# Substitutions in a minibinder against CopC

The target is the copper resistance protein CopC from Acidisoma.

Target sequence: MTIRIAAAAFAATLAFSTGAFAHAYPQTESPAKGSTIATAPTTLWIEFDDELEPAFTGMTVTDSMGMRMDSGKATVSSTDAHHLSIGLKPLAAGTYTVTWHATDTDTHKTHGSYTFTITQ

Starting binder sequence: SESLTEERRAEVLAAAKELLKVLQSFPNPSPSILELIEYMKGILADPNLDVEDYDPKRIRAFAERIKAKIAAQ

Backbone model:
């Protein structure tokens, strides 16, 4: 019960981590994950570490009340298949949640979320 | 309008069915193909599917890319 249960939980965590080479995950973001910025951006983007399949790759941006603050569908760049971007409505000061999901060109699916904060 | 939303839903589901058929035609599907098959089945079975996040044109283009992968094997 004791050591084997702990090892199984650790292995499950490692399995999630070891999927990074075969799965698309955010490498950099603008606004950066967890950042606080003074000026509201008009566009949000994520650069992934693998090539994206546009059909089932997307993201949304919501305010603290859960209201959609993105202004359209996310777009995978036609010249850089690692680049996902989306337009933003005017953003007031506050904390925003980016929720993303990705399918890479090898059909692997990933998802996640992060926040950024605008001080104005 | 409601009729445009119903038409959009029908287009999304039709494209999703096309992709599912293509995925199911793999003779020896990888684990990622099997996972995507289950994902597509979930979309088709979801009565509350938010169709605004799905683009039938992109789904059909993906189906064409998958067909090309199968033909190259």
């Amino acid at each position: 019960m004791t050591i084997r249960i702990a090892a199984a939980a650790f292995a499950a965590t490692l399995a999630f981590s070891t999927g990074a080479f075969a799965h698309a995950y955010p490498q950099t973001e603008s606004p950066a994950k967890g950042s606080t910025i003074a000026t509201a951006p008009t566009t949000l983007w994520i650069e992934f570490d693998d090539e994206l399949e546009p059909a089932f790759t997307g993201m949304t941006v919501t305010d603290s009340m859960g209201m959609r603050m993105d202004s359209g569908k996310a777009t995978v760049s036609s010249t850089d298949a690692h680049h996902l971007s989306i337009g933003l409505k005017p953003l007031a000061a506050g904390t925003y949640t980016v929720t993303w999901h990705a399918t890479d060109t090898d059909t692997h699916k990933t998802h996640g979320s992060y926040t950024f904060t605008i001080t104005q | 309008s409601e009729s445009l939303t119903e038409e959009r839903r029908a287009e999304v589901l039709a494209a999703a069915k096309e992709l599912l058929k293509v995925l199911q035609s793999f003779p020896n599907p990888s684990p990622s193909i099997l996972e995507l098959i289950e994902y597509m089945k979930g979309i088709l079975a979801d009565p509350n599917l938010d169709v605004e996040d799905y683009d039938p044109k992109r789904i059909r283009a993906f189906a064409e890319r998958i067909k090309a992968k199968i033909a190259a094997q």

All structures and effects on binding described here are a prediction model's estimates, plausible but not measured.

1. Ser32Leu is predicted to weaken binding, so the starting design remains the parent sequence. Ser32, in the binder's second helix, hydrogen-bonds to target Thr107 and rests against His108. The leucine candidate cannot be placed reliably on the target, but a larger side chain may well be hard to fit where the chains come this close.

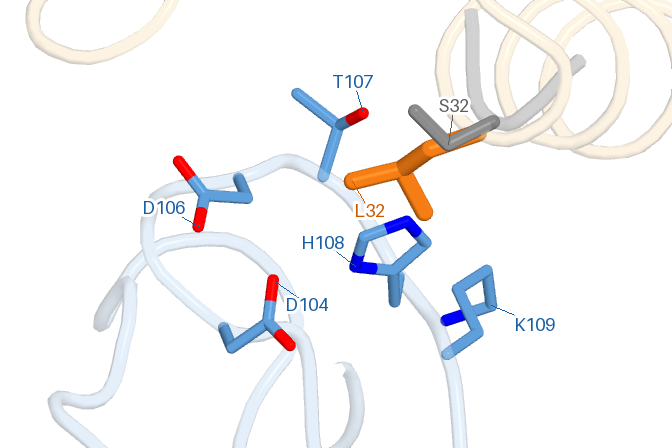
Ser32Leu overlaid on the parent's pose near target Thr107 and His108, with the old side chain in gray, the new one in orange and target residues in blue. Each close-up shows one of several predicted models, with close polar atoms joined by dashes; a bond that most other predictions lack is treated as absent in the text.

2. With Arg58Trp, predicted binding is essentially unchanged, and the substitution is not kept. Arginine and tryptophan at this third-helix position both lie against target Pro54 and Ala55. Binder Arg65 makes additional contact with target Glu53, but the large indole itself finds no new partner.

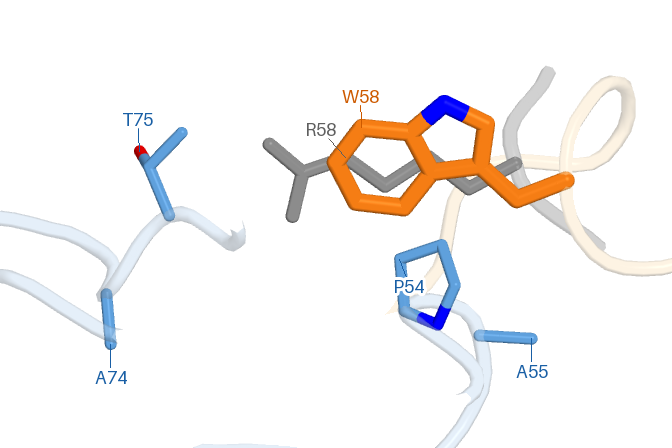
Arg58Trp beside target Pro54 and Ala55.

3. Tyr39Gln is predicted to be harmless but no help, and the parent sequence stays. The tyrosine, in the second helix, leans on target Phe56 and Lys109. Glutamine still reaches Phe56 and hydrogen-bonds to Lys109, while binder Ile43 loses touch with Phe56. The new polar interaction may roughly offset the lost packing.

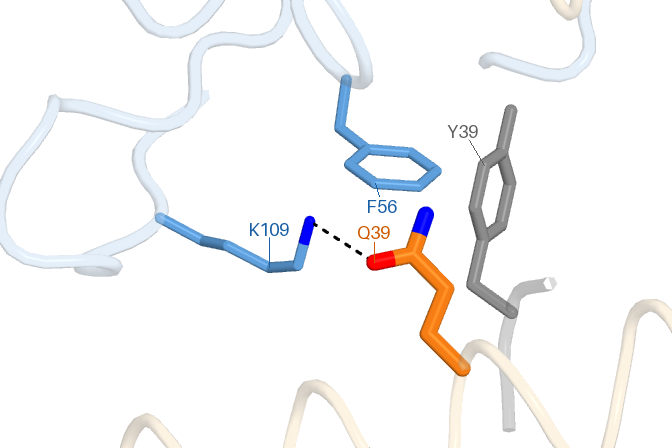
Tyr39Gln with target Phe56 and Lys109.

4. Leu36Phe/Tyr39Phe is predicted to strengthen binding greatly and becomes the parent sequence. In the second helix, Leu36 only grazes target Thr107 and Lys109, whereas phenylalanine sits against both and extends to Phe56 and Thr103. Binder position 39 sheds its hydroxyl and keeps the same partners. The new contacts suggest that Phe36 fills an underused space among the target's aromatic ring, threonine methyls and lysine methylenes, although this candidate does not separate the two substitutions.

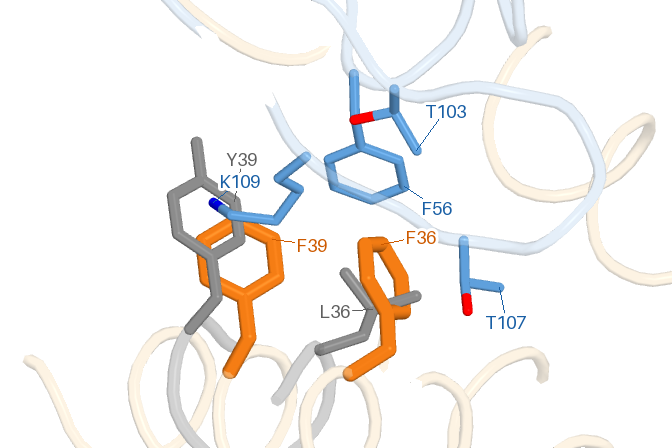
Leu36Phe/Tyr39Phe with target Phe56, Thr103, Thr107 and Lys109.

5. Phe36Ser/Ile43Thr/Arg65Glu ranks far lower than the new parent and is dropped. It yields no dependable model of the complex, so the reasoning rests on the parent's contacts. Serine removes the broadly engaged ring at 36, and glutamate at 65 replaces a salt bridge to target Glu53 with a like charge. Binder Ile43 only skims target Phe56, making the other two substitutions the likelier causes.

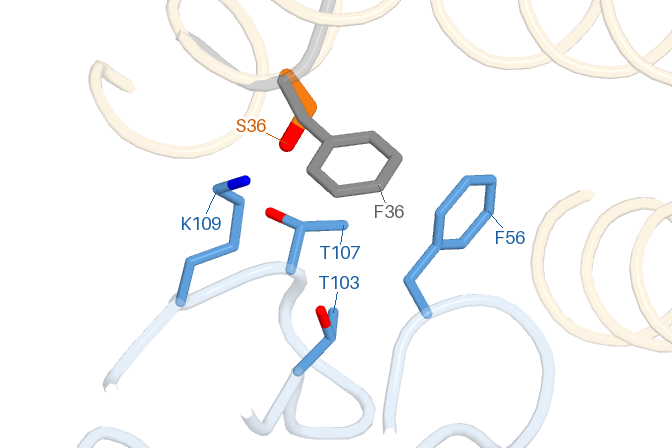
Phe36Ser overlaid on the parent's pose, with target Phe56, Thr103, Thr107 and Lys109.

6. Arg58Gln is predicted to be helpful and is carried forward. Glutamine lies against target Pro54 and Ala55 just as arginine does, and one helical turn away, binder Phe62 gains contact with target Thr103. The third helix may seat a little better. Losing the positive charge is unlikely to be the whole explanation, since the equally neutral tryptophan brings no gain in candidate 2.

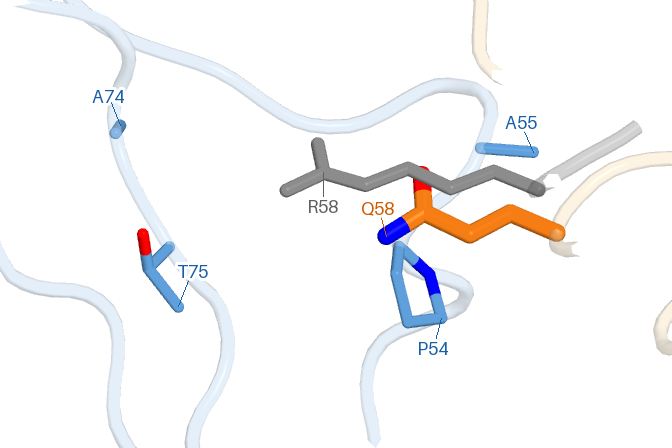
Arg58Gln beside target Pro54 and Ala55.

7. Predicted binding is sharply reduced by Ser32Glu/Phe39His, and neither substitution is kept. In this parent, Ser32 hydrogen-bonds to target Thr107, His108 and the backbone of Asp106. Glutamate loses all these bonds and merely rests on His108. Histidine at 39 hydrogen-bonds to target Lys109 but gives up Phe56. Both a long acidic side chain near the target's aspartate and the loss of ring-to-ring contact could contribute.

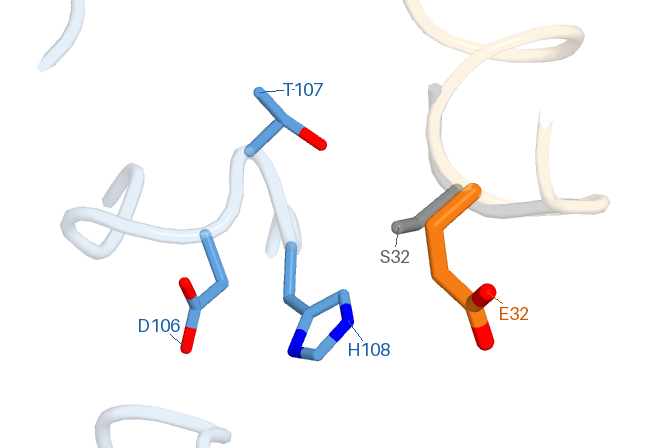
Ser32Glu with target Asp106, Thr107 and His108.

8. Arg8Ser/Phe39Gln is expected to be a much weaker binder and is set aside. Position 8, in the first helix, has no persistent contact with the target as either residue. Gln39 still touches target Phe56 and trades packing against Lys109 for a hydrogen bond, while binder Ser32 loses much of its hydrogen bonding to the target's Asp106–His108 stretch. This points to position 39, whose ring may help hold the second helix in place.

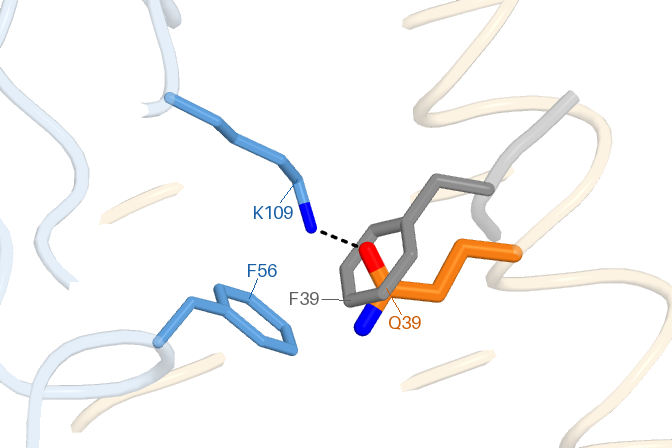
Phe39Gln with target Phe56 and Lys109.

9. Ser32Ala/Ile33Val/Ile66Leu ranks higher, and all three substitutions enter the parent sequence. Ala32 gives up the serine's side-chain hydrogen bonds but retains a backbone bond to target Thr107 and contact with His108. Where Ile33 leans on target Thr107, Val33 bonds to it through the backbone. From the third helix, Leu66 settles against the same threonine, which Ile66 hardly reaches, though binder Ile43 loses contact with target Phe56. Smaller side chains at 32 and 33 may let the backbone approach more closely, but the gain belongs to the set.

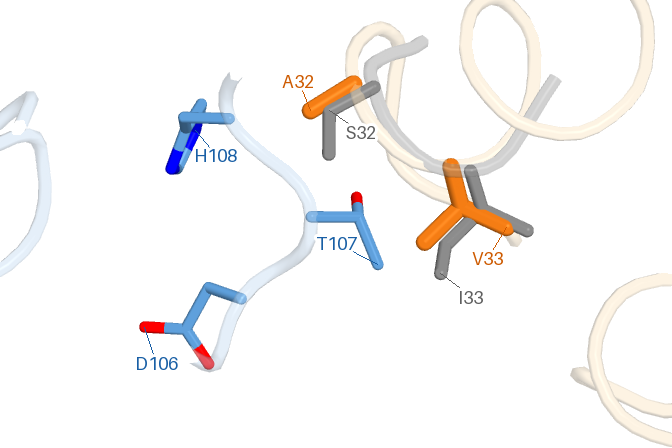
Ser32Ala/Ile33Val with target Asp106, Thr107 and His108.

10. Phe39Ser/Arg65Lys is predicted to be harmful, leaving the parent as it is. Lysine preserves the salt bridge to target Glu53. Serine hydrogen-bonds to target Lys109 but cannot replace the ring's packing there or against Phe56. The backbone bonds from binder Ala32 and Val33 to target Thr107 also disappear, as does the contact of binder Phe62 with target Thr103. The missing ring seems the more probable cause.

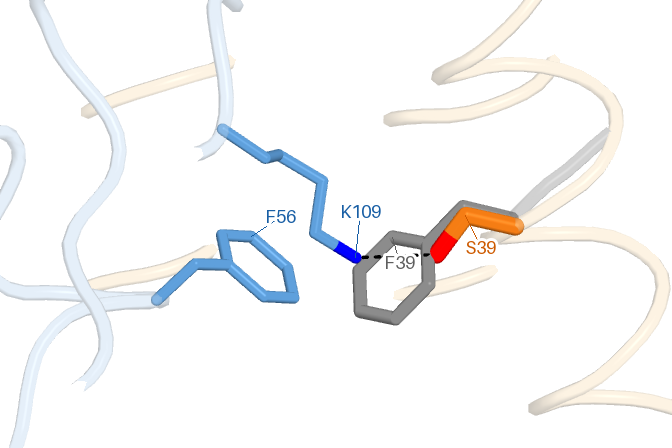
Phe39Ser with target Phe56 and Lys109.

11. Tyr54Trp/Phe62Asn/Lys69Asn is predicted to weaken binding severely and is discarded. In the parent, loop residue Tyr54 flanks target Phe56, Phe62 covers target Glu53, Phe56 and Thr103, and Lys69 touches target Thr105 while pairing with Asp106. The candidate's position on the target is too uncertain to read new contacts. Losing both a central ring and a salt bridge could account for the result, and the effect of tryptophan remains unknown.

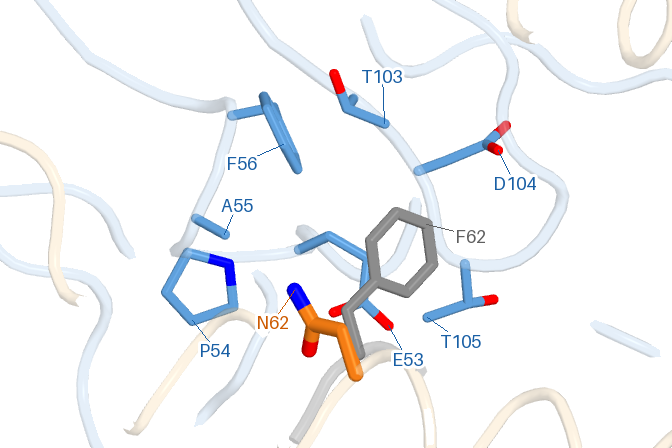
Phe62Asn overlaid on the parent's pose near target Glu53, Phe56 and Thr103.

12. Phe62Tyr ranks far lower, so phenylalanine stays. Tyrosine meets the same target residues, Glu53, Phe56 and Thr103, and the only contact lost is the backbone bond from binder Ala32 to target Thr107. That hardly explains so large a drop. One possibility is that the site has neither room nor a hydrogen-bonding partner for the added hydroxyl.

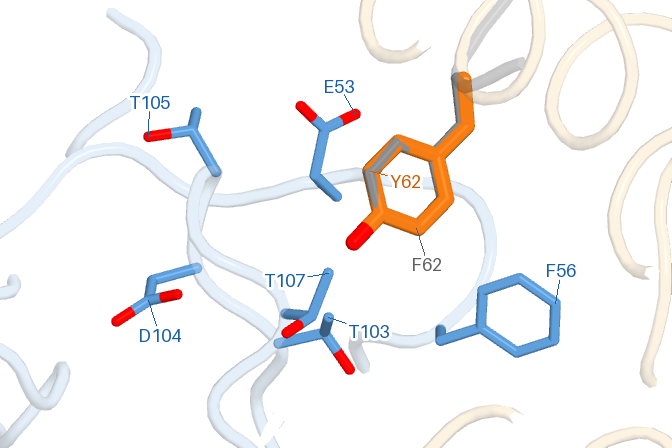
Phe62Tyr near target Glu53, Phe56, Thr103 and Thr107.

13. For Glu52Ala/Arg65Gly/Lys69His, predicted binding is greatly reduced, and the parent is retained. Gly65 and His69 make no lasting contact with the target, so the salt bridges to its Glu53 and Asp106 are both gone. In the binder's loop, Ala52 loses the backbone hydrogen bond to target Lys73. Binder Val33 and Phe62 also let go of target Thr107 and Thr103, respectively. Lost charge pairing is a reasonable explanation, perhaps compounded by glycine destabilizing the third helix.

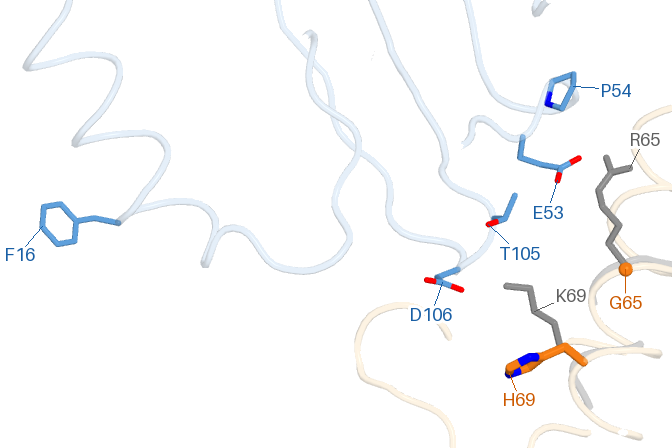
Arg65Gly/Lys69His near target Glu53, Thr105 and Asp106.

14. Tyr54Phe/Phe62Leu is predicted to be very harmful and is not adopted. Phe54 keeps the tyrosine's contact with target Phe56. Leu62 still meets target Glu53 and Phe56 but falls short of Thr103. The backbone bonds to target Thr107 are lost too, and binder Lys69 comes away from target Thr105. Hydrophobicity alone may be insufficient at 62, although a role for the Tyr54 hydroxyl cannot be excluded.

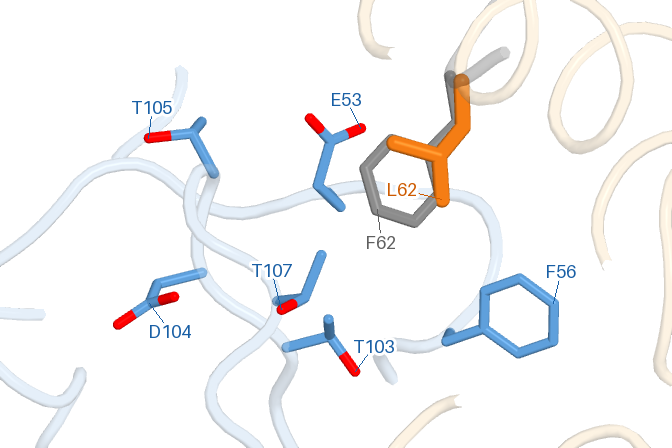
Phe62Leu near target Glu53, Phe56 and Thr103.

15. On its own, Phe39Gln is expected to give a far weaker binder, and Phe39 is retained. Glutamine hydrogen-bonds to target Lys109 but loses the ring's packing against it and Phe56, and binder Ala32 and Val33 lose their backbone bonds to target Thr107. The same residue is tolerated in candidate 3, where it replaces tyrosine in the starting design. Phenylalanine may simply be worth more than tyrosine here, or the remodelled interface may depend more on a ring at 39.

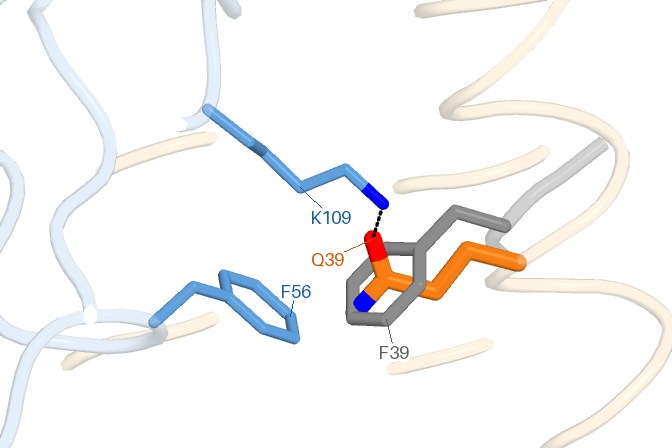
Phe39Gln beside target Phe56 and Lys109.

16. Phe36Leu/Glu52Pro ranks much lower than the parent and goes no further. Proline maintains the loop's backbone hydrogen bond to target Lys73. Leucine at 36 touches only target Thr107, giving up Phe56, Thr103 and Lys109. The backbone bonds to Thr107 vanish, along with the contact between binder Lys69 and target Thr105. This supports the value of a broad ring at 36, though proline could impose its own strain on the loop.

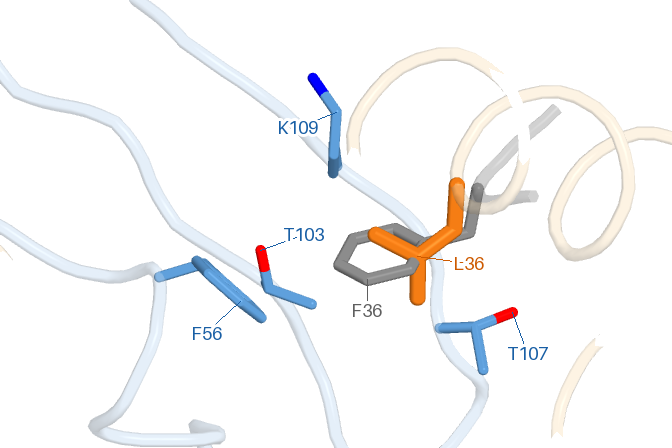
Phe36Leu with target Phe56, Thr103, Thr107 and Lys109.

17. With Phe39Trp/Phe62Asn, predicted binding is much reduced, and the parent stands. Both of the original rings contact target Phe56, and here one is enlarged while the other becomes a small amide. No trustworthy arrangement of the complex emerges. Candidate 11 shares both this behavior and Phe62Asn, which casts suspicion on the asparagine and says little about tryptophan at 39.

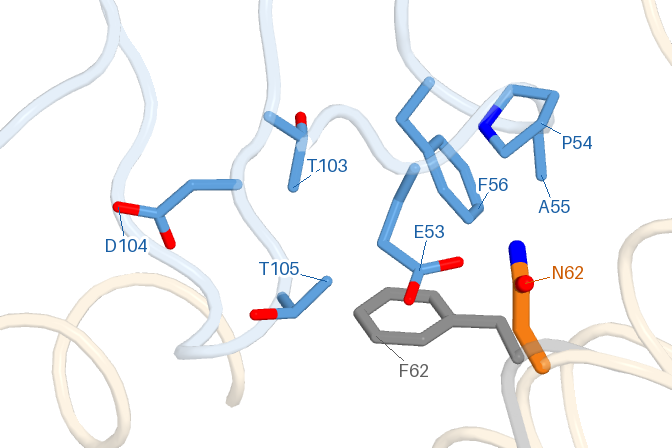
Phe62Asn superimposed on the parent's pose, with target Glu53, Phe56 and Thr103.

18. Phe36Asn/Phe39Tyr/Glu52Met is predicted to weaken binding greatly and is passed over. Asn36 exchanges the ring's extensive packing for a hydrogen bond to the backbone of target Thr107. Tyr39 holds on to target Phe56 and Lys109, but Met52 no longer engages target Lys73. Binder Ala32 and Val33 again lose their bonds to Thr107, and binder Lys69 its contact with target Thr105. A polar bond at 36 appears to be poor compensation for buried nonpolar surface.

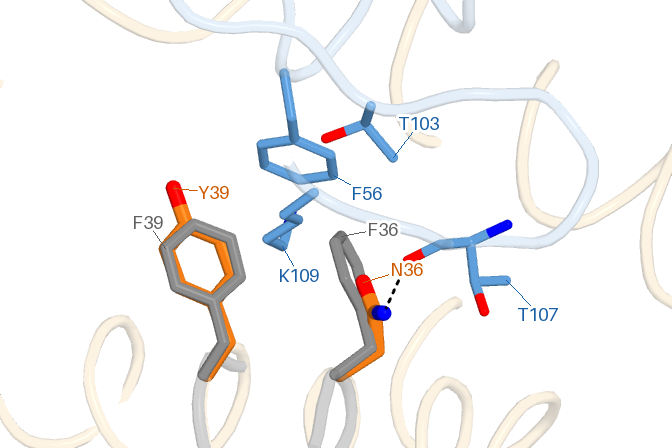
Phe36Asn/Phe39Tyr with target Phe56, Thr103, Thr107 and Lys109.

19. Val33Gln/Phe39Tyr/Met40Tyr ranks far lower and is not kept. Gln33 lacks the valine's backbone bond and only brushes target Asp106 and Thr107. Tyr40 contacts target Phe56 as methionine does, but Tyr39 now touches only target Lys109. In the third helix, Phe62 parts from target Thr103 and Leu66 from target Thr107. Since Tyr39 reaches Phe56 in other designs, the added bulk at 33 or 40 may be shifting the helices.

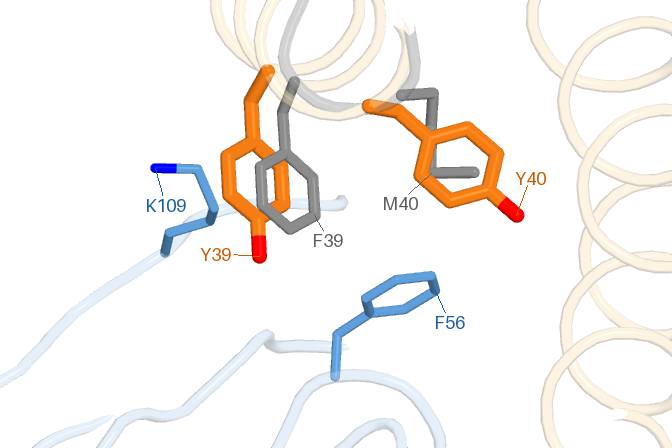
Phe39Tyr/Met40Tyr with target Phe56 and Lys109.

The best design overall is candidate 9, which carries Ser32Ala/Ile33Val/Leu36Phe/Tyr39Phe/Arg58Gln/Ile66Leu. It is expected to be a much stronger binder than the starting design, and its interface is modelled with confidence.

Final binder sequence: SESLTEERRAEVLAAAKELLKVLQSFPNPSPAVLEFIEFMKGILADPNLDVEDYDPKQIRAFAERLKAKIAAQ

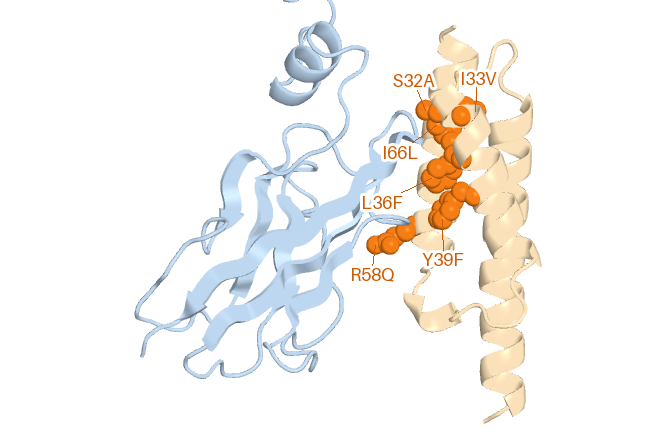
The final complex, with the target in pale blue, the binder in pale orange and the side chains that differ from the start as orange spheres.

The predictions favor a binder that surrounds target Phe56 with nonpolar side chains and extends that surface over Thr103, Thr107 and Lys109. Phenylalanines at binder positions 36, 39 and 62 form the center, supported by Leu19, Met40, Tyr54 and Ile59. Single substitutions back the choice at 39 and 62, while the case for 36 rests on its contacts and on combined substitutions.

Around this center, the favored binder has small residues at 32 and 33, whose backbone hydrogen-bonds to target Thr107, together with leucine at 66 against that threonine. Glutamine is preferred to arginine at 58, beside target Pro54 and Ala55. Positive side chains at 65 and 69 pair with target Glu53 and Asp106, and the backbone at 52 bonds to target Lys73, although none of these three positions is varied alone.

The predictions argue against bulky residues at 32 and 33, against giving up the salt bridges, and against exchanging the central rings for leucine or small polar side chains, even when a new hydrogen bond results. At 62, even the extra hydroxyl of tyrosine is strongly disfavored.